The target is a sialate O-acetylesterase domain-containing protein from Bacteroidales: MKTNYLCGLFLLCVLVWGRSEAHAEKPLKTLDLYLCIGQSNMAGRGKLSPEVMDTLQNVYLLNADDQFEPAVNPLNRYSTIGKGLSWQQVGSAYGFAKTMATKKHPVGLIVNARGGSSIRSWVKNAKQSGGYYDEAIRRAKEAMKYGTLKAIIWHQGEADCHHPEAYKEKIIQLMTDLRNDLGMPDLPVVVGQIAQWNWTKKPHIPEGTKPFNDMIKEISTFLPHSACVSSEGLTPLKDETDPHFDAASQITLGKRYAKEVKKLIKK

The starting design is a 74-residue minibinder: DDELERSFRALFLELIRQDPEYSPEALAELDEEMMDEFFMMFQMFLYRTGDPTPEEVEEFVRRLVERFLEFVRE

Computed backbone of the complex, before any changes:
């Protein structure tokens, strides 16, 4: 499990001579790490197709053994809080990682999303709530042995969209707690708008999801080092009753996440 | 919330067993994350509708069952 040591100082035959253990060397931190958390649109419901099943170049995925492997869809496959591998398909992390990764800056993803989850469940020390927060922190810390955490991307709100003011307070708390527990008070956070369409059949609220999307659009005014990506022009997986984006829209959304993350990292 | 979720699950399972395309194999594909998502959609339906009739509730849950069975056929 342990990572590489620097250089070829270590010749196996030489070490056999009255062995002291090899000098412990810190692993090289080579990956740009991104914590990808949220609910179903982060977990991925966009249909898989041959076009998205190739191994991603310069992208690695934290696996169940807390080691990085070449990334291939579904990227939420190793979520410790997700259930049902076949349900995990194309999500926001795919287009994001594909856009961010270069040979000079290979990407490591920690994807730990749970479909159907409310932000109320993403609280620290909440085993009775499934441990969503605690598992994200644990996996992020394991990943940081292999690289530097550069940003959090969060996609969630479908479960909470009718309470935008309560959500505002909860996302401030969530990201503050994550930053503190990771030791990174200025860690960039990028979030996204949920579906622009009214995916309920008969709304009591005349504007549907618009109040949530208006609130989250302004995240940088109430959470430092943050940005929001637009869901404008995205299309549903099935039809307007479905809060999930289709695969093409998930790829587009991921590219929008990458654009905003790049802006925040350069500051 | 526990009582509502339990009632939703019971209705969902009742309606899936009545569906002409029901099979034990299809039901075995239903996992907890799917149920969480369907329950979330049901809660949003209740919130947006207000006080739906029993018929409106049944119709909505049937559409969720149809969505699940369509996924399984893929």
């Amino acid at each position: 499990m342990k990572t590489n040591y620097l250089c070829g100082l270590f010749l196996l035959c030489v070490l056999v001579w009255g062995r002291s253990e090899a000098h412990a060397e810190k692993p090289l931190k080579t990956l740009d790490l991104y914590l990808c958390i949220g609910q179903s649109n982060m977990a991925g419901r966009g249909k898989l197709s041959p076009e998205v099943m190739d191994t991603l170049q310069n992208v690695y995925l934290l696996n169940a053994d807390d080691q990085f492997e070449p990334a291939v869809n579904p990227l939420n496959r190793y979520s410790t809080i997700g259930k049902g591998l076949s349900w995990q398909q194309v999500g926001s992390a795919y287009g994001f990682a594909k856009t961010m990764a270069t040979k000079k800056h290979p990407v490591g993803l920690i994807v730990n999303a749970r479909g159907g989850s409310s932000i109320r469940s993403w609280v620290k020390n909440a085993k009775q709530s499934g441990g969503y927060y605690d598992e994200a922190i644990r996996r992020a810390k394991e990943a940081m042995k292999y690289g530097t955490l550069k940003a959090i991307i969060w996609h969630q709100g479908e479960a909470d969209c009718h309470h935008p003011e309560a959500y505002k307070e909860k996302i401030i708390q969530l990201m503050t707690d994550l930053r503190n527990d990771l030791g990174m008070p200025d860690l960039p956070v990028v979030v996204g708008q949920i579906a622009q369409w009214n995916w309920t059949k008969k709304p009591h609220i005349p504007e549907g999801t618009k109040p949530f999307n208006d609130m989250i659009k302004e995240i940088s005014t109430f959470l430092p080092h943050s940005a929001c990506v637009s869901s404008e022009g995205l299309t549903p997986l099935k039809d307007e009753t479905d809060p999930h984006f289709d695969a093409a829209s998930q790829i587009t959304l991921g590219k929008r996440y990458a654009k905003e993350v790049k802006k925040l990292i350069k500051k | 919330d526990d009582e509502l979720e339990r009632s939703f699950r019971a209705l969902f399972l009742e309606l899936i067993r009545q569906d002409p395309e029901y099979s034990p194999e299809a039901l075995a594909e239903l996992d907890e994350e799917m149920m969480d998502e369907f329950f979330m959609m049901f809660q949003m339906f209740l919130y947006r509708t207000g006080d739906p009739t029993p018929e409106e509730v049944e119709e909505f849950v049937r559409r969720l069952v149809e969505r699940f069975l369509e996924f399984v056929r893929e």

The site is mostly loops. On the target, Trp87 lies near the positively charged Arg45, Lys83 and Arg114, while other loops contribute Glu158, Trp199 and the stretch from Lys238 to His244. The binder meets them mainly with its third and fourth helices. Every structure and binding outcome here is a prediction, with no experimental measurement behind it. Each round alters the incumbent, the best design so far.

Round one tries E74Q at the binder's tail, where Glu74 forms a salt bridge with the target's Lys47. The replacement is worth a look because it is predicted to impair binding. The variant has no reliable pose to inspect, but losing the charge that pairs with the lysine is a plausible cause. The starting design stays.

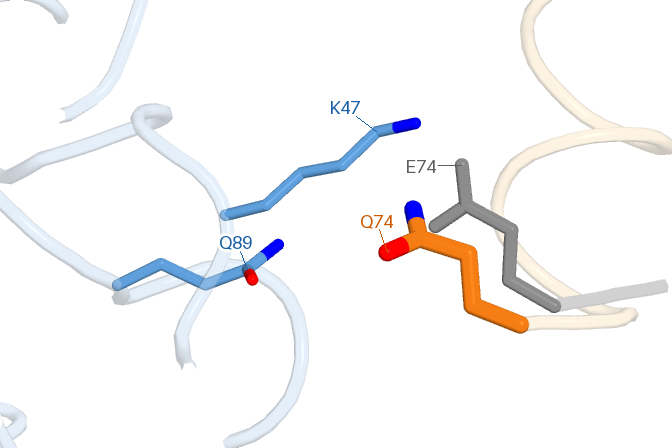
E74Q near the target's Lys47 and Gln89, with the old side chain gray, the new one orange and target residues blue. The close-ups each come from a single predicted structure, whose polar contacts are dashed; some don't hold up in repeat predictions, and the text doesn't count them.

Next comes R67W in the fourth helix, where Arg67 hydrogen-bonds to the target's Thr241 and pairs with Asp242. This renders the binder stickier in the model, and it becomes the incumbent. Trp67 rests against Lys238, Thr241 and Asp242, while the binder's Asp31 gains a hydrogen bond to the backbone of the target's Gly84. Covering this loop with a broad ring seems to be worth more than the lost salt bridge.

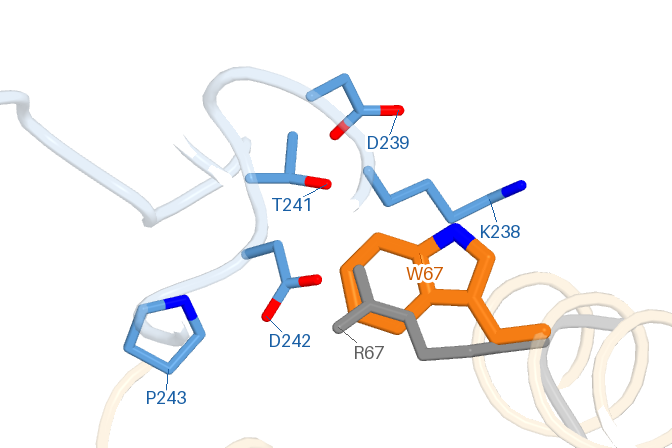
R67W beside the target's Lys238, Thr241 and Asp242.

M34I changes a third-helix methionine that lies against the target's Trp87. It yields a binder expected to grip less firmly than the incumbent, and is dropped. Ile34 still touches Trp87, so the contacts don't explain the loss; perhaps flexible methionine fits the ring better than a branched side chain.

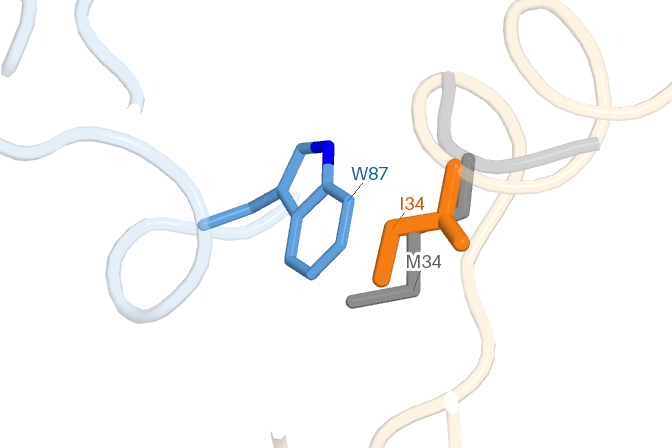
M34I beside the target's Trp87.

Round four combines E32D and R63K. The binder's Glu32 only grazes the target's Arg114, and its Arg63 sits near a like charge, the target's Lys201. The pair merits a look because it improves predicted binding, and both are kept. Asp32 remains marginal, but Lys63 makes a salt bridge with Asp239 and a hydrogen bond to Thr241, and the binder's Glu33 picks up the target's Gly82. Better charge pairing at position 63 could explain the gain, though neither replacement is tested alone.

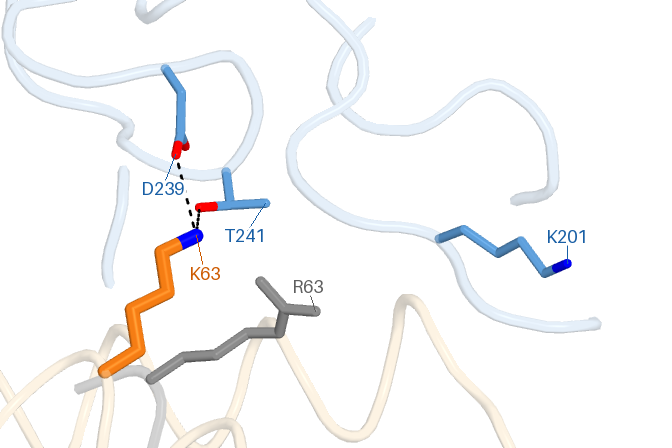
R63K among the target's Lys201, Asp239 and Thr241.

W67D returns to the tryptophan, now lying on the target's Lys238 and Asp242. The modelled binder becomes far less sticky, so Trp67 stays. Asp67 does form a salt bridge with Lys238, but the packing goes, as does the link from the binder's Lys63 to Asp239. A short acid probably covers too little of a loop that already carries two aspartates.

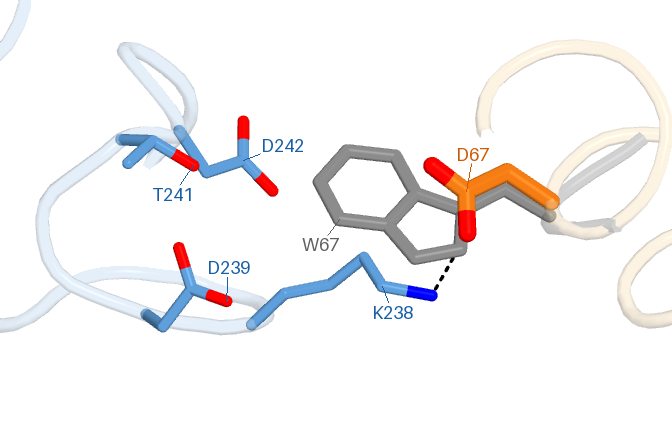
W67D beside the target's Lys238, Asp239 and Asp242.

F38Y adds a hydroxyl to a third-helix ring that touches the target's Trp87. The result is predicted to hold the target more firmly, and takes over as incumbent. Tyr38 makes the same contact with no new hydrogen bond evident, leaving the gain unexplained.

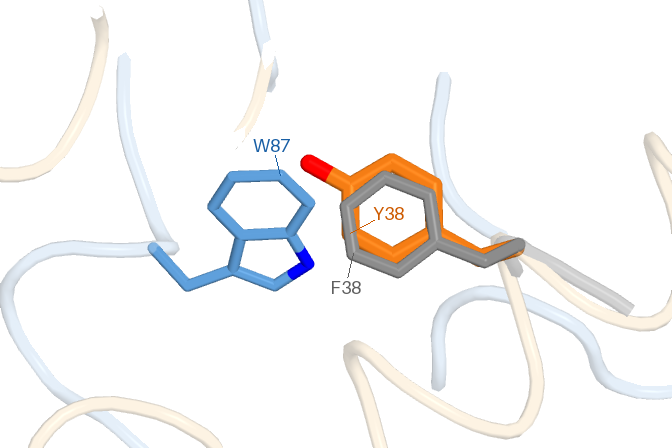
F38Y beside the target's Trp87.

Round seven tests E37I. The binder's Glu37 pairs with the target's Arg45 and hydrogen-bonds to Trp87 and His244. This one is of interest because it severely impairs computed binding, and Glu37 is retained. No trustworthy pose emerges. Isoleucine can make none of those polar bonds, which likely leaves the three partners unsatisfied.

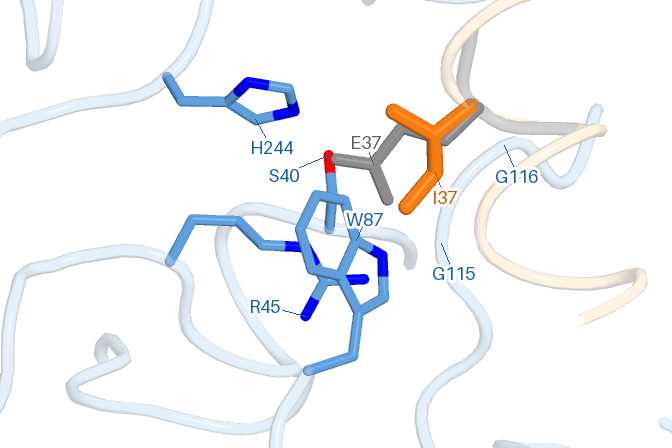
E37I laid onto the earlier design's pose, near the target's Arg45, Trp87 and His244.

R48N shortens a binder side chain that leans on the target's Thr200 and Lys201. It leaves the binder about as sticky as before in the prediction, so the incumbent stands. Asn48 keeps only the Thr200 contact, and the binder's Met41 slips off Asp242. Arginine's length and charge apparently add little here.

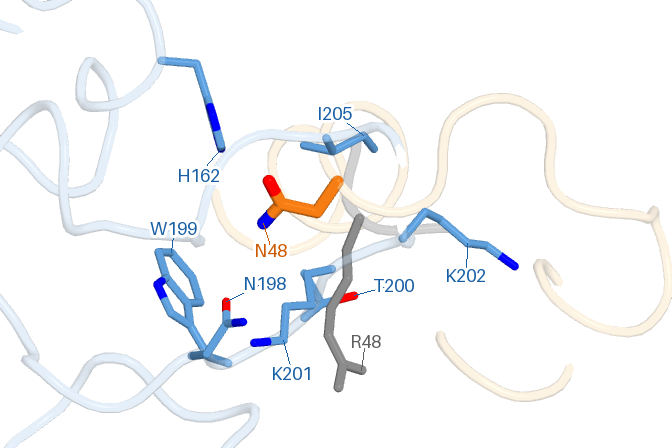
R48N near the target's Trp199, Thr200 and Lys201.

M41R replaces that methionine, which sits against the target's Asp242 and Pro243. The computed grip is far weaker than the incumbent's, and the replacement is discarded. The model cannot place this variant with confidence. Despite the nearby aspartate, the spot may be too enclosed for a large charged group.

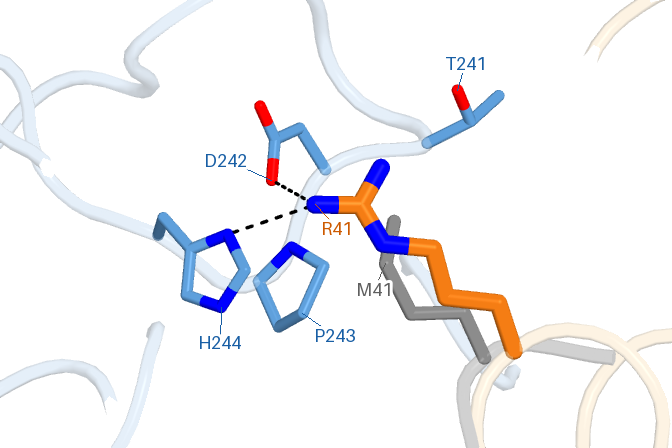
M41R beside the target's Asp242, Pro243 and His244.

Y38P swaps the binder's tyrosine on the target's Trp87 for proline. It deserves a look because predicted binding falls sharply, and Tyr38 stays. There is no dependable pose, but proline lacks both the aromatic ring and the backbone hydrogen a helix needs, so it probably distorts the third helix.

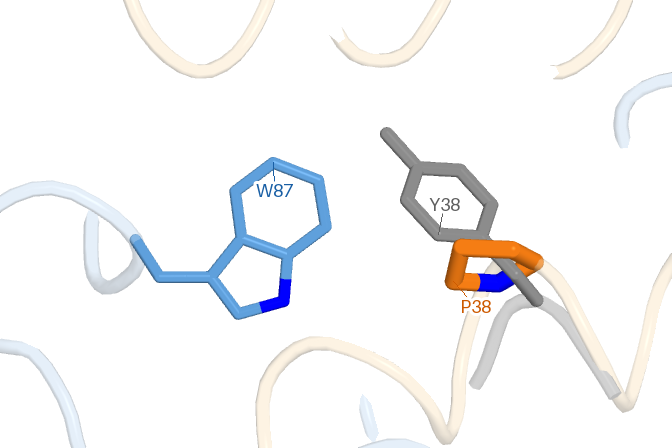
Y38P laid onto the earlier design's pose, beside the target's Trp87.

Round eleven makes E33W. The binder's Glu33 forms a salt bridge with the target's Arg45 and hydrogen-bonds to Gln88 and the backbones of Lys83 and Gly115. The replacement makes the binder much less sticky in the model and is set aside. With no convincing pose, the likeliest reading is that a bulky, neutral ring cannot fill a polar niche suited to a carboxylate.

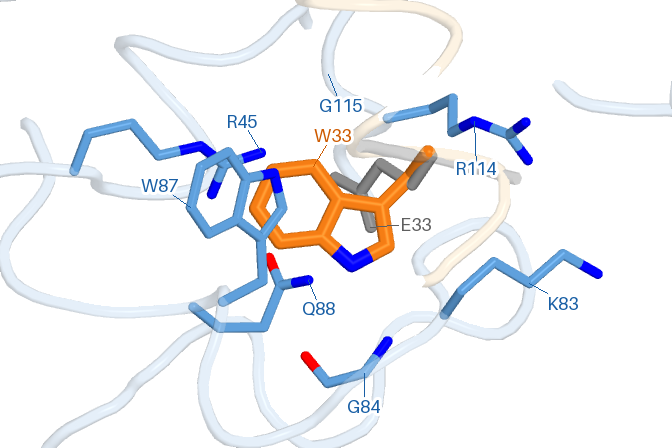
E33W laid onto the earlier design's pose, among the target's Arg45, Lys83, Gln88 and Gly115.

D36E and F71L arrive together. The binder's Asp36 pairs with the target's Arg114, while its Phe71 lies across Ser86 and Trp87. They yield a binder predicted to grip less firmly, and neither is kept. Glu36 preserves the salt bridge, Leu71 reaches only Trp87, and the binder's Met41 loses Asp242. Reduced packing may be responsible, but the two effects cannot be separated.

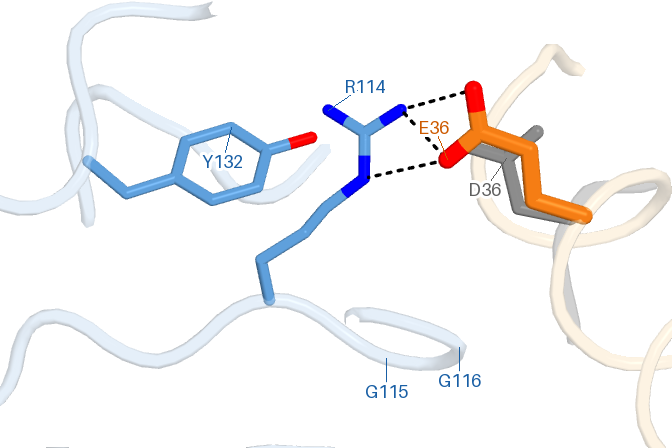
D36E near the target's Arg114 and Gly115.

M40R alters a third-helix methionine nestled against the target's Glu158 and Ala159. It is worth examining because it greatly weakens expected binding, so Met40 remains. No clear pose is found. Glu158 might look like a partner, but arginine would presumably be crowded here, with the target's Arg114 also nearby.

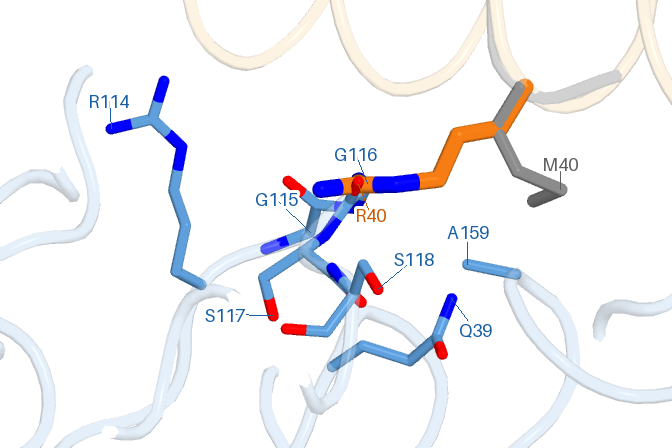
M40R laid onto the earlier design's pose, near the target's Gln39, Arg114 and Ala159.

E29R reverses a charge in the binder's second helix, where Glu29 just brushes the target's Ser86. It renders the modelled binder stickier and becomes the incumbent. Arg29 hydrogen-bonds to Ser86, probably helped by its longer reach. Farther off, the binder's Met41 gains contact with His244, and its Met44 with Glu158 and Pro243, suggesting a closer overall fit.

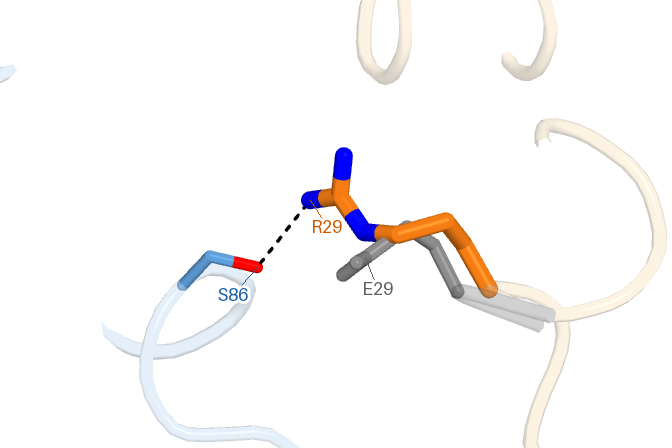
E29R beside the target's Ser86.

The best design carries E29R, E32D, F38Y, R63K and R67W, and is predicted to bind far better than the start, with a confidently modelled interface: DDELERSFRALFLELIRQDPEYSPEALARLDDEMMDEYFMMFQMFLYRTGDPTPEEVEEFVRKLVEWFLEFVRE

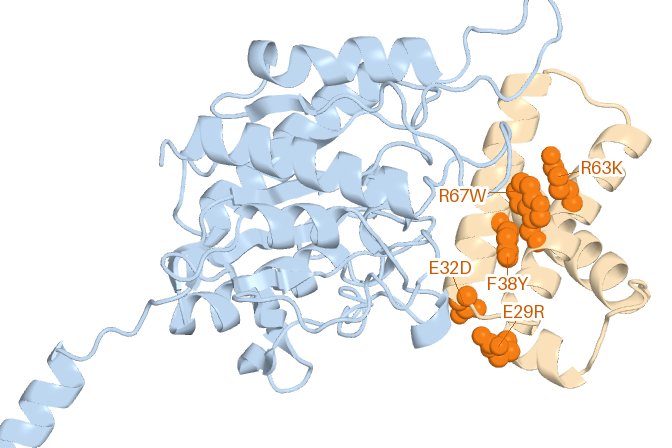
The final complex, with the target pale blue, the binder pale orange and side chains that differ from the start as orange spheres.

For this target, the predictions favor glutamates at binder positions 33 and 37, pairing with the target's Arg45 and accepting hydrogen bonds around it. Against Trp87, they favor methionine at 34 and tyrosine at 38, with phenylalanine at 71 and aspartate at 36 supported only jointly. Methionines at 40 and 41 suit the surface around Ala159 and Pro243. The target's Lys238 to Asp242 loop prefers a broad aromatic at 67, and possibly lysine at 63. At the edges, arginine at 29 and an acid at 74 help, while 48 tolerates asparagine.

The changes to avoid are hydrophobic side chains at 33 or 37, arginine at 40 or 41, proline at 38, and giving up the ring at 67 for a short acid, even one that makes a salt bridge.